Engineer: The target is the dATP/dGTP diphosphohydrolase N-terminal domain-containing protein from Marinomonas.

Target sequence: MVTINSESKIAPTWFKSDRDESGDVEWLLKPLSGLEFMQVQSGASINSEGHFTYSGQAMRDALRFAIQNWKGFFDAEGKPIEYSQHMLNLVKQKYLVEVFNEIINRAFIREYEEKN

Starting minibinder: NRLLAQFLEVTKKSKNAKNRAFLFMFRFMFYQITQSGLEDDEEVQEAFDEFVDAILEADDKDDDESKDKVVETYSRLRQLLRRLRRRRRRRRR

The two are predicted to dock like this:
Amino acid sequence: MVTINSESKIAPTWFKSDRDESGDVEWLLKPLSGLEFMQVQSGASINSEGHFTYSGQAMRDALRFAIQNWKGFFDAEGKPIEYSQHMLNLVKQKYLVEVFNEIINRAFIREYEEKN
Amino acid sequence: NRLLAQFLEVTKKSKNAKNRAFLFMFRFMFYQITQSGLEDDEEVQEAFDEFVDAILEADDKDDDESKDKVVETYSRLRQLLRRLRRRRRRRRR
Repeated sequence: MVTINSESKIAPTWFKSDRDESGDVEWLLKPLSGLEFMQVQSGASINSEGHFTYSGQAMRDALRFAIQNWKGFFDAEGKPIEYSQHMLNLVKQKYLVEVFNEIINRAFIREYEEKN
Repeated sequence: NRLLAQFLEVTKKSKNAKNRAFLFMFRFMFYQITQSGLEDDEEVQEAFDEFVDAILEADDKDDDESKDKVVETYSRLRQLLRRLRRRRRRRRR
């Protein structure tokens, strides 16, 4: 008999961007599952210069797996833009890298940081 | 730069790494520190020293207590980087 641990039922939490000058941008992030994290980590490598890199596919996978919603994005008329994975194509790389780093940091720490 | 020296030291030892996950955590945290421009900050240097020491101890002892210390010091670094980035943002206002 194979038993599957279902402890990954951790609620998503909001992450406030440190790089957004307005202070309004937030990202709703769920923890990566064990399989999702394994898939993302399979795209990590260390190049010949010792530099740590993730493939573009691994970065896209992590963003798609973890991001559930956002706040602080507005159209030209000042109306909130609804989150969708397709809309991530419009976000500047520096913000996507920030969110990616947070997703991975949480995965290494087990994301929900037990109340110690 | 002391962080660079520590990075190179741990990178050399990684060829014999017993715990690949800690090596990735180390390299990913070093990348985040340099990306933030905080490699010369004394608090960051001290916290990074503690993290490196925890990795080396966990690699040697390979027990749950030492591995928990790695995660604990990593989390402290993450929180410190966020605090320092927020402090810089407040000053610019």

Analyst: All complexes here are modelled, so the binding outcomes are predictions rather than measurements.

Engineer: What does F7Y do in the binder's first helix?

Analyst: Computed binding is about level, so the starting design remains the reference. Binder Phe7 grazes target Gly50, and tyrosine also brushes Ile46 and Phe52, apparently too lightly to matter.

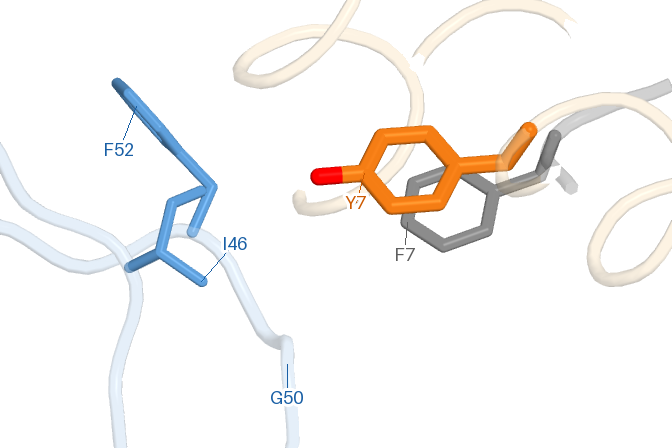
F7Y beside target Ile46, Gly50 and Phe52, with the old side chain gray, the new one orange and target residues blue. These views use one predicted model apiece and draw its polar contacts as dashes; the discussion ignores those that don't recur across predictions.

Engineer: And Y31M, in helix 2?

Analyst: It ranks better and becomes the reference. Binder Tyr31 hardly reaches target Asn101, whereas methionine rests against target Phe52. A flexible, nonpolar chain probably fits that aromatic surface more easily.

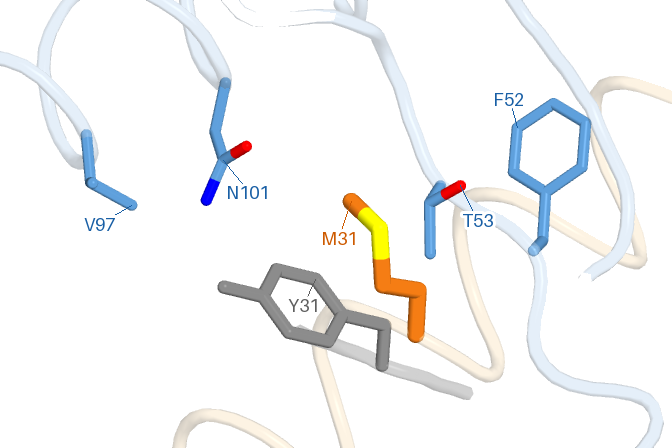
Y31M with target Phe52, Val97 and Asn101.

Engineer: What about M31P at the same position?

Analyst: Computed binding drops sharply, so methionine stays. Proline meets target His51 instead of Phe52, the binder shifts, and its Phe28 loses target Phe52 and Phe108. Lacking a backbone amide hydrogen, proline likely distorts the helix.

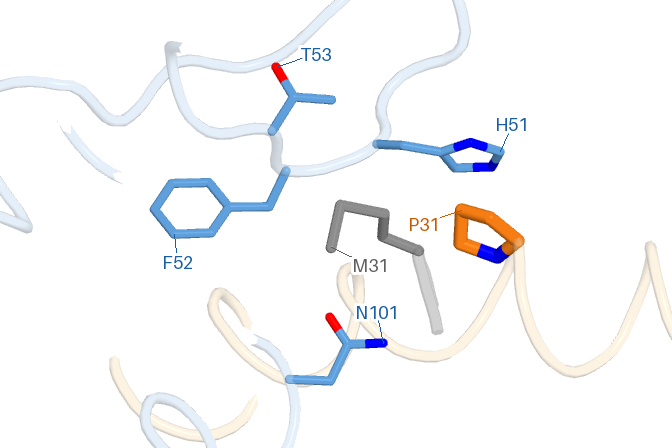
M31P with target His51 and Phe52.

Engineer: How does F24L in helix 2 fare with R86M in helix 4?

Analyst: The candidate scores far below the reference. Leucine keeps the contacts with target Phe52 and Phe108, but methionine cannot keep the salt bridge to target Asp18, which binder Arg85 picks up. Losing the original bridge may be costly, though the pairing leaves that uncertain.

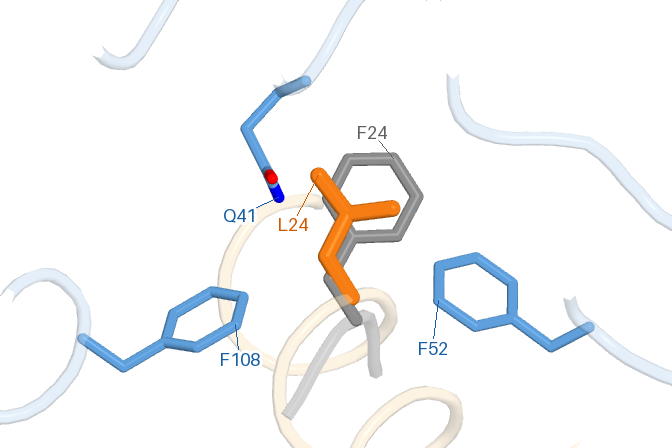
F24L with target Phe52 and Phe108.

Engineer: What happens with R85E in helix 4?

Analyst: The modelled interface improves, and the substitution is kept. Binder Arg85 sits near target Arg19, positive against positive. Glutamate lies against target Asp18 and Arg19, and plausibly relieves that repulsion.

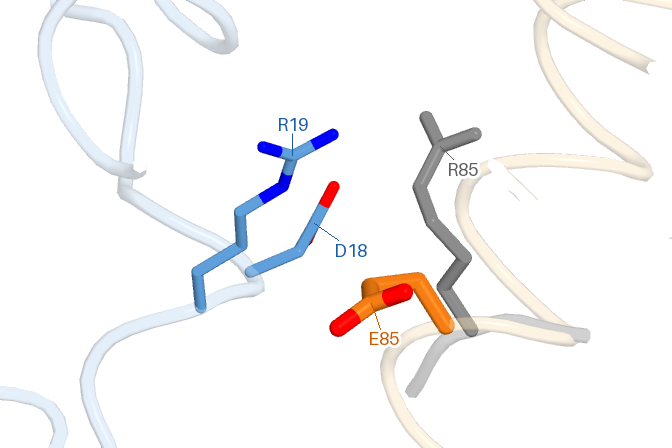
R85E with target Asp18 and Arg19.

Engineer: And F28Y in helix 2?

Analyst: It ranks far worse and is discarded. Binder Phe28 nestles among target Phe52, Tyr54, Phe100, Asn101, Ile104 and Phe108. With tyrosine, the binder cannot be placed reliably, so its contacts are unknown. This largely hydrophobic pocket may have no room or partner for a hydroxyl.

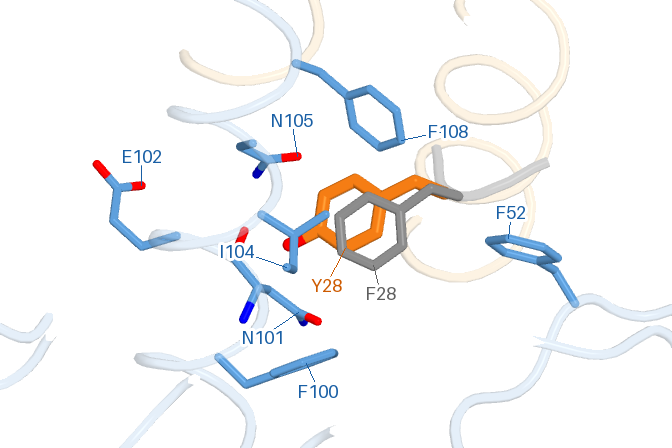
F28Y laid onto the earlier pose, among target Phe52, Phe100, Ile104 and Phe108.

Engineer: What about Q32L, a turn further along?

Analyst: That candidate is predicted to bind much more weakly. Both side chains touch target Asn101, but only glutamine can hydrogen-bond to target Asn105. Binder Phe28 also loses target Phe52 and Phe100. Despite new contacts elsewhere, the polar link seems important, and Gln32 stays.

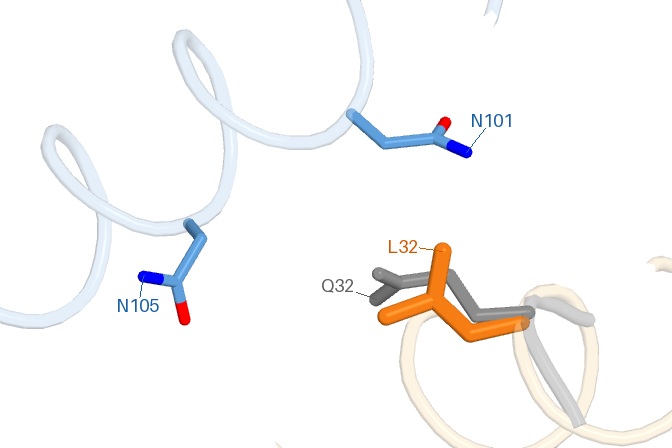
Q32L with target Asn101 and Asn105.

Engineer: How does R93N do at the binder's tail?

Analyst: It ranks about the same and is not adopted. Arginine leans on target Glu21 while the shorter asparagine only skims it, suggesting that this contact contributes little.

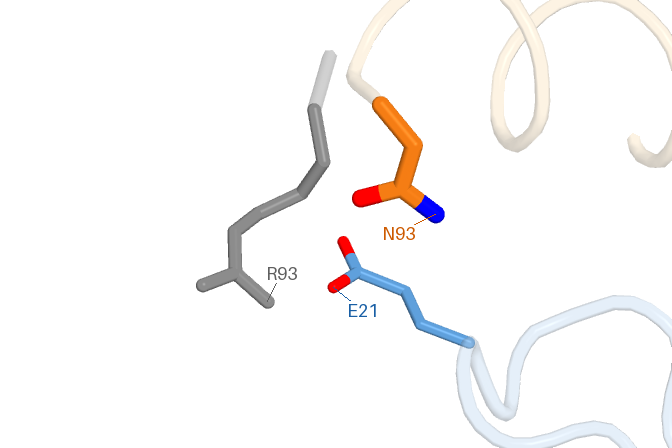
R93N with target Glu21.

Engineer: And D64N with E85D, both in helix 4?

Analyst: Computed binding goes down, so neither is kept. Binder Asn64 gains a backbone hydrogen bond to target Tyr112, and binder Asp85 a salt bridge to target Arg19. However, binder Arg82 stops packing against target Asp18, and binder Arg89 nears the like-charged Arg19. These changes may outweigh the gains, but neither substitution can be singled out.

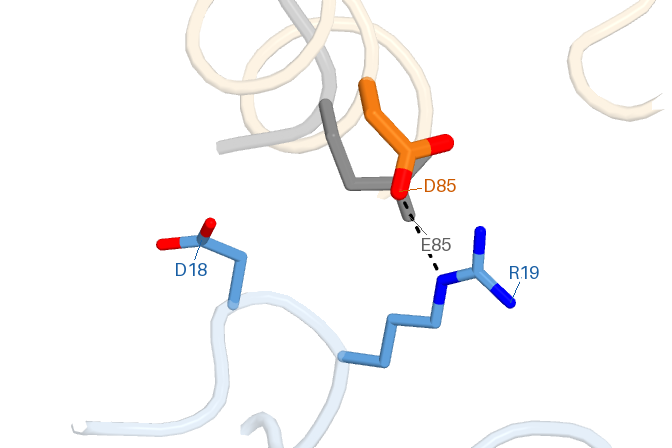
E85D with target Asp18 and Arg19.

Engineer: What comes of A21L in helix 2 with R89V in helix 4?

Analyst: The pair scores above the reference and replaces it. Binder Ala21 touches only target Tyr112, while leucine also reaches Phe108 and Glu111. Valine retains the contacts with target Arg19 and Glu21 while removing a positive charge near target Lys94. Fuller packing, less repulsion or both could be responsible.

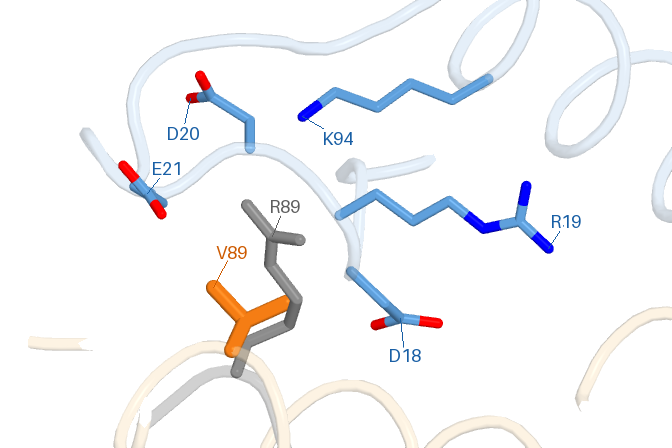
R89V with target Arg19, Glu21 and Lys94.

Engineer: What does S36D do in helix 2?

Analyst: The modelled interface deteriorates badly, so serine stays. Binder Ser36 has no stable partner, and aspartate forms a salt bridge with target Arg19. Yet hydrogen bonds disappear between binder Arg27 and target Gly50, and between binder Asp68 and target Tyr112. The new bridge may come at the expense of the wider fit.

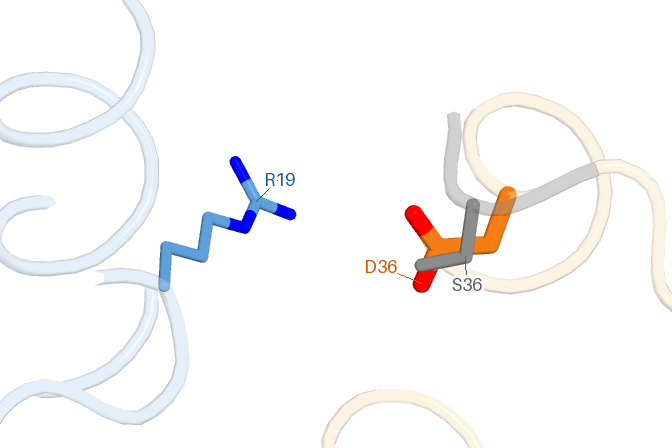
S36D with target Arg19.

Engineer: And the reversal E85R?

Analyst: It ranks worse, and glutamate is retained. Packing against target Asp18 and Arg19 gives way to a positive charge beside Arg19, which supports the idea of repulsion there.

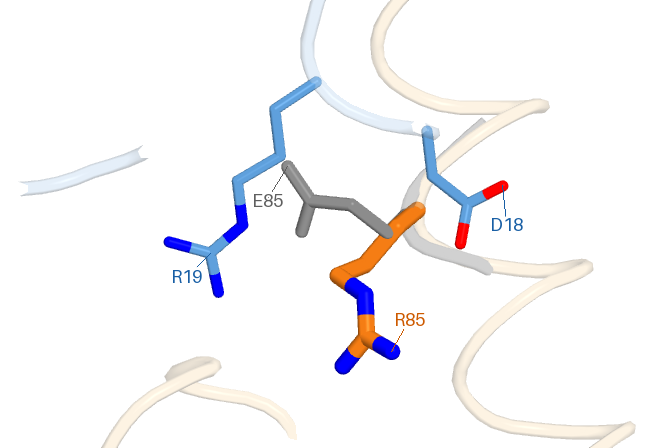
E85R with target Asp18 and Arg19.

Engineer: How about V89D, one turn along?

Analyst: Predicted binding weakens, so valine stays. It sits against target Arg19 and Glu21, whereas aspartate scarcely reaches Asp18 and Arg19. With acidic and basic target residues both nearby, neutral packing may suit this position better than a charge.

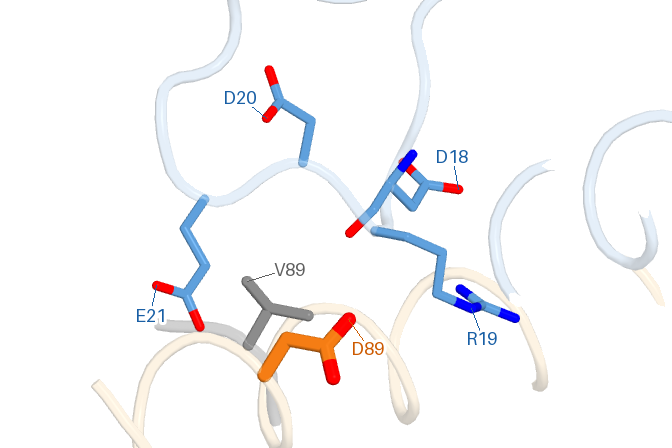
V89D with target Asp18, Arg19, Asp20 and Glu21.

Engineer: What about R93Q?

Analyst: Computed binding hardly moves, and the reference stands. Binder Arg93 now has a salt bridge to target Glu21, which glutamine trades for packing and a hydrogen bond to that residue's backbone. The tail again looks tolerant.

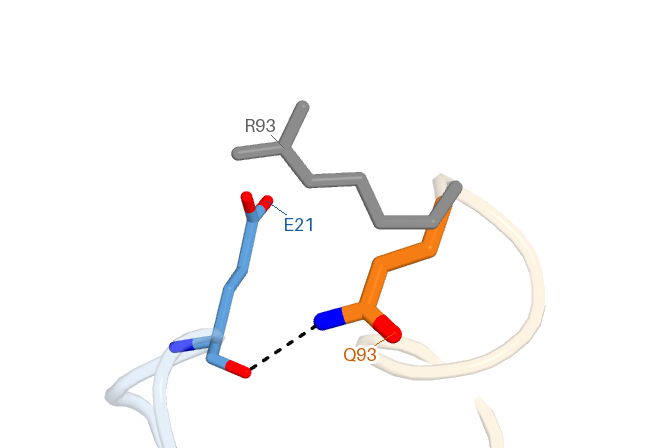
R93Q with target Glu21.

Engineer: And R27L in helix 2?

Analyst: It scores level with the reference and is not carried forward. Leucine keeps target Phe52 but loses Ile46 and the hydrogen bond to Gly50's backbone. Gains elsewhere, including binder Met31 against Phe52, may compensate.

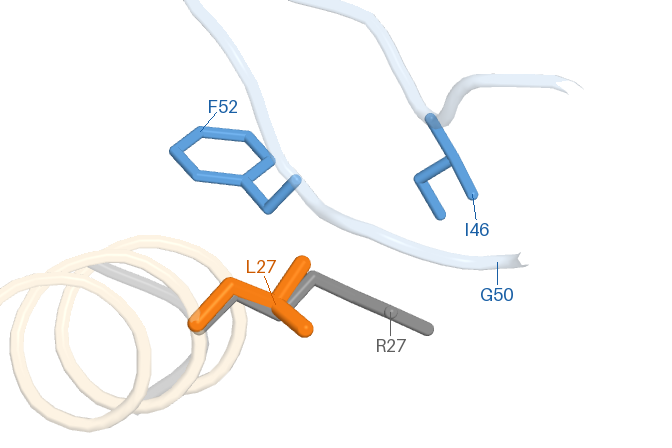
R27L with target Ile46, Gly50 and Phe52.

Engineer: How does F24S fare with R78M in helix 4?

Analyst: The ranking is essentially unchanged, so neither is adopted. Serine still touches target Phe52 and Phe108. Methionine gives up the salt bridge to target Glu102, keeps Asn105 and adds Ile109, perhaps exchanging charge attraction for hydrophobic contact. Binder Gln35 also loses its hydrogen bond to target Asn101.

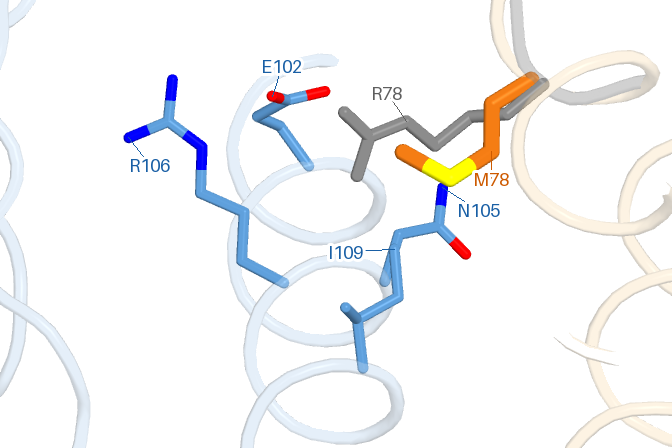
R78M with target Glu102, Asn105 and Ile109.

Engineer: What about L21I with Q35I, both in helix 2?

Analyst: Computed binding falls steeply, and both are dropped. Binder Ile21 loses target Phe108, and binder Ile35 cannot hydrogen-bond to target Asn101. The previous candidate loses that bond without a net penalty, so it may not be the whole explanation. Isoleucine also suits helices less well, but the substitutions' effects cannot be separated.

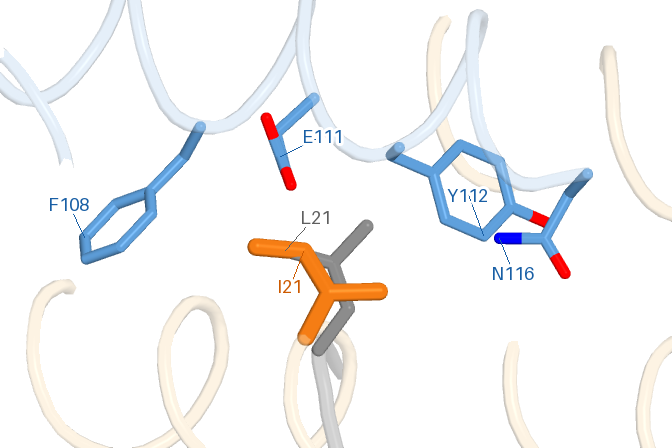
L21I with target Phe108, Glu111 and Tyr112.

Engineer: And T11S in helix 1?

Analyst: The candidate ranks alongside the reference, which stays. Neither side chain makes lasting contact with the target, so the missing methyl group probably matters little.

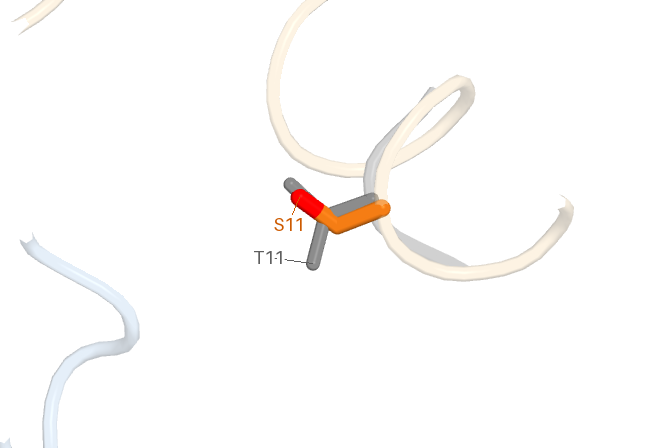
T11S, with no target residue close enough to draw.

Engineer: What does F24S do alone?

Analyst: Predicted binding is about the same, and the reference holds. Serine keeps target Phe108 but loses Phe52, while binder Met31 meets Phe52 and binder Phe30 meets target His51. Neighbours may cover for the missing ring. This tolerance also points toward R86M as the liability in the earlier pair with F24L, without proving it.

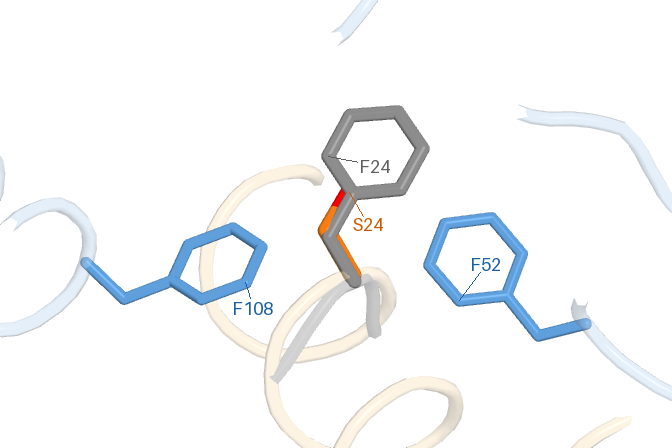
F24S with target Phe52 and Phe108.

Engineer: Which design comes out best overall?

Analyst: The one carrying A21L, Y31M, R85E and R89V. It ranks far better than the start, and its interface is predicted with confidence.

Final sequence: NRLLAQFLEVTKKSKNAKNRLFLFMFRFMFMQITQSGLEDDEEVQEAFDEFVDAILEADDKDDDESKDKVVETYSRLRQLLRRLERRRVRRRR

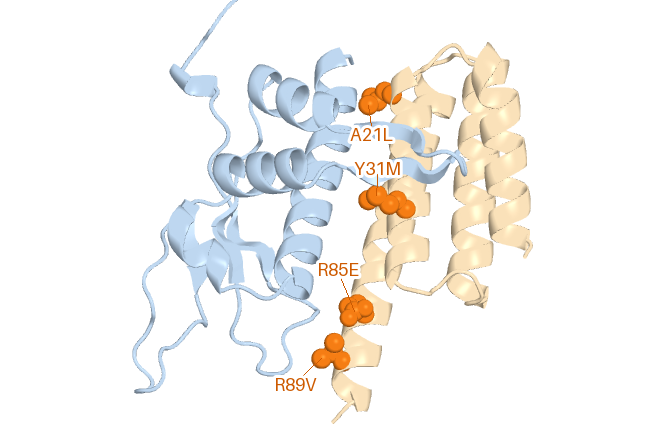
The final complex, with the target pale blue, the binder pale orange and side chains that differ from the start as orange spheres.

Engineer: So what does this target want from a binder?

Analyst: On helix 2, the predictions favor Phe28 in the target's hydrophobic pocket, with Gln32 hydrogen-bonding to target Asn105. They prefer methionine at binder position 31, although its contact with target Phe52 comes and goes. Leucine at 21 appears to suit target Phe108 and Tyr112, on evidence from paired substitutions only.

Along helix 4, the favored design sets binder Arg82 and Arg86 against target Asp18, with glutamate at 85 and neutral valine at 89 beside target Arg19. Binder positions 7, 11, 24, 27 and 93 tolerate some change. The predictions argue against tyrosine at 28, proline at 31, leucine at 32, arginine at 85, and aspartate at 36 or 89.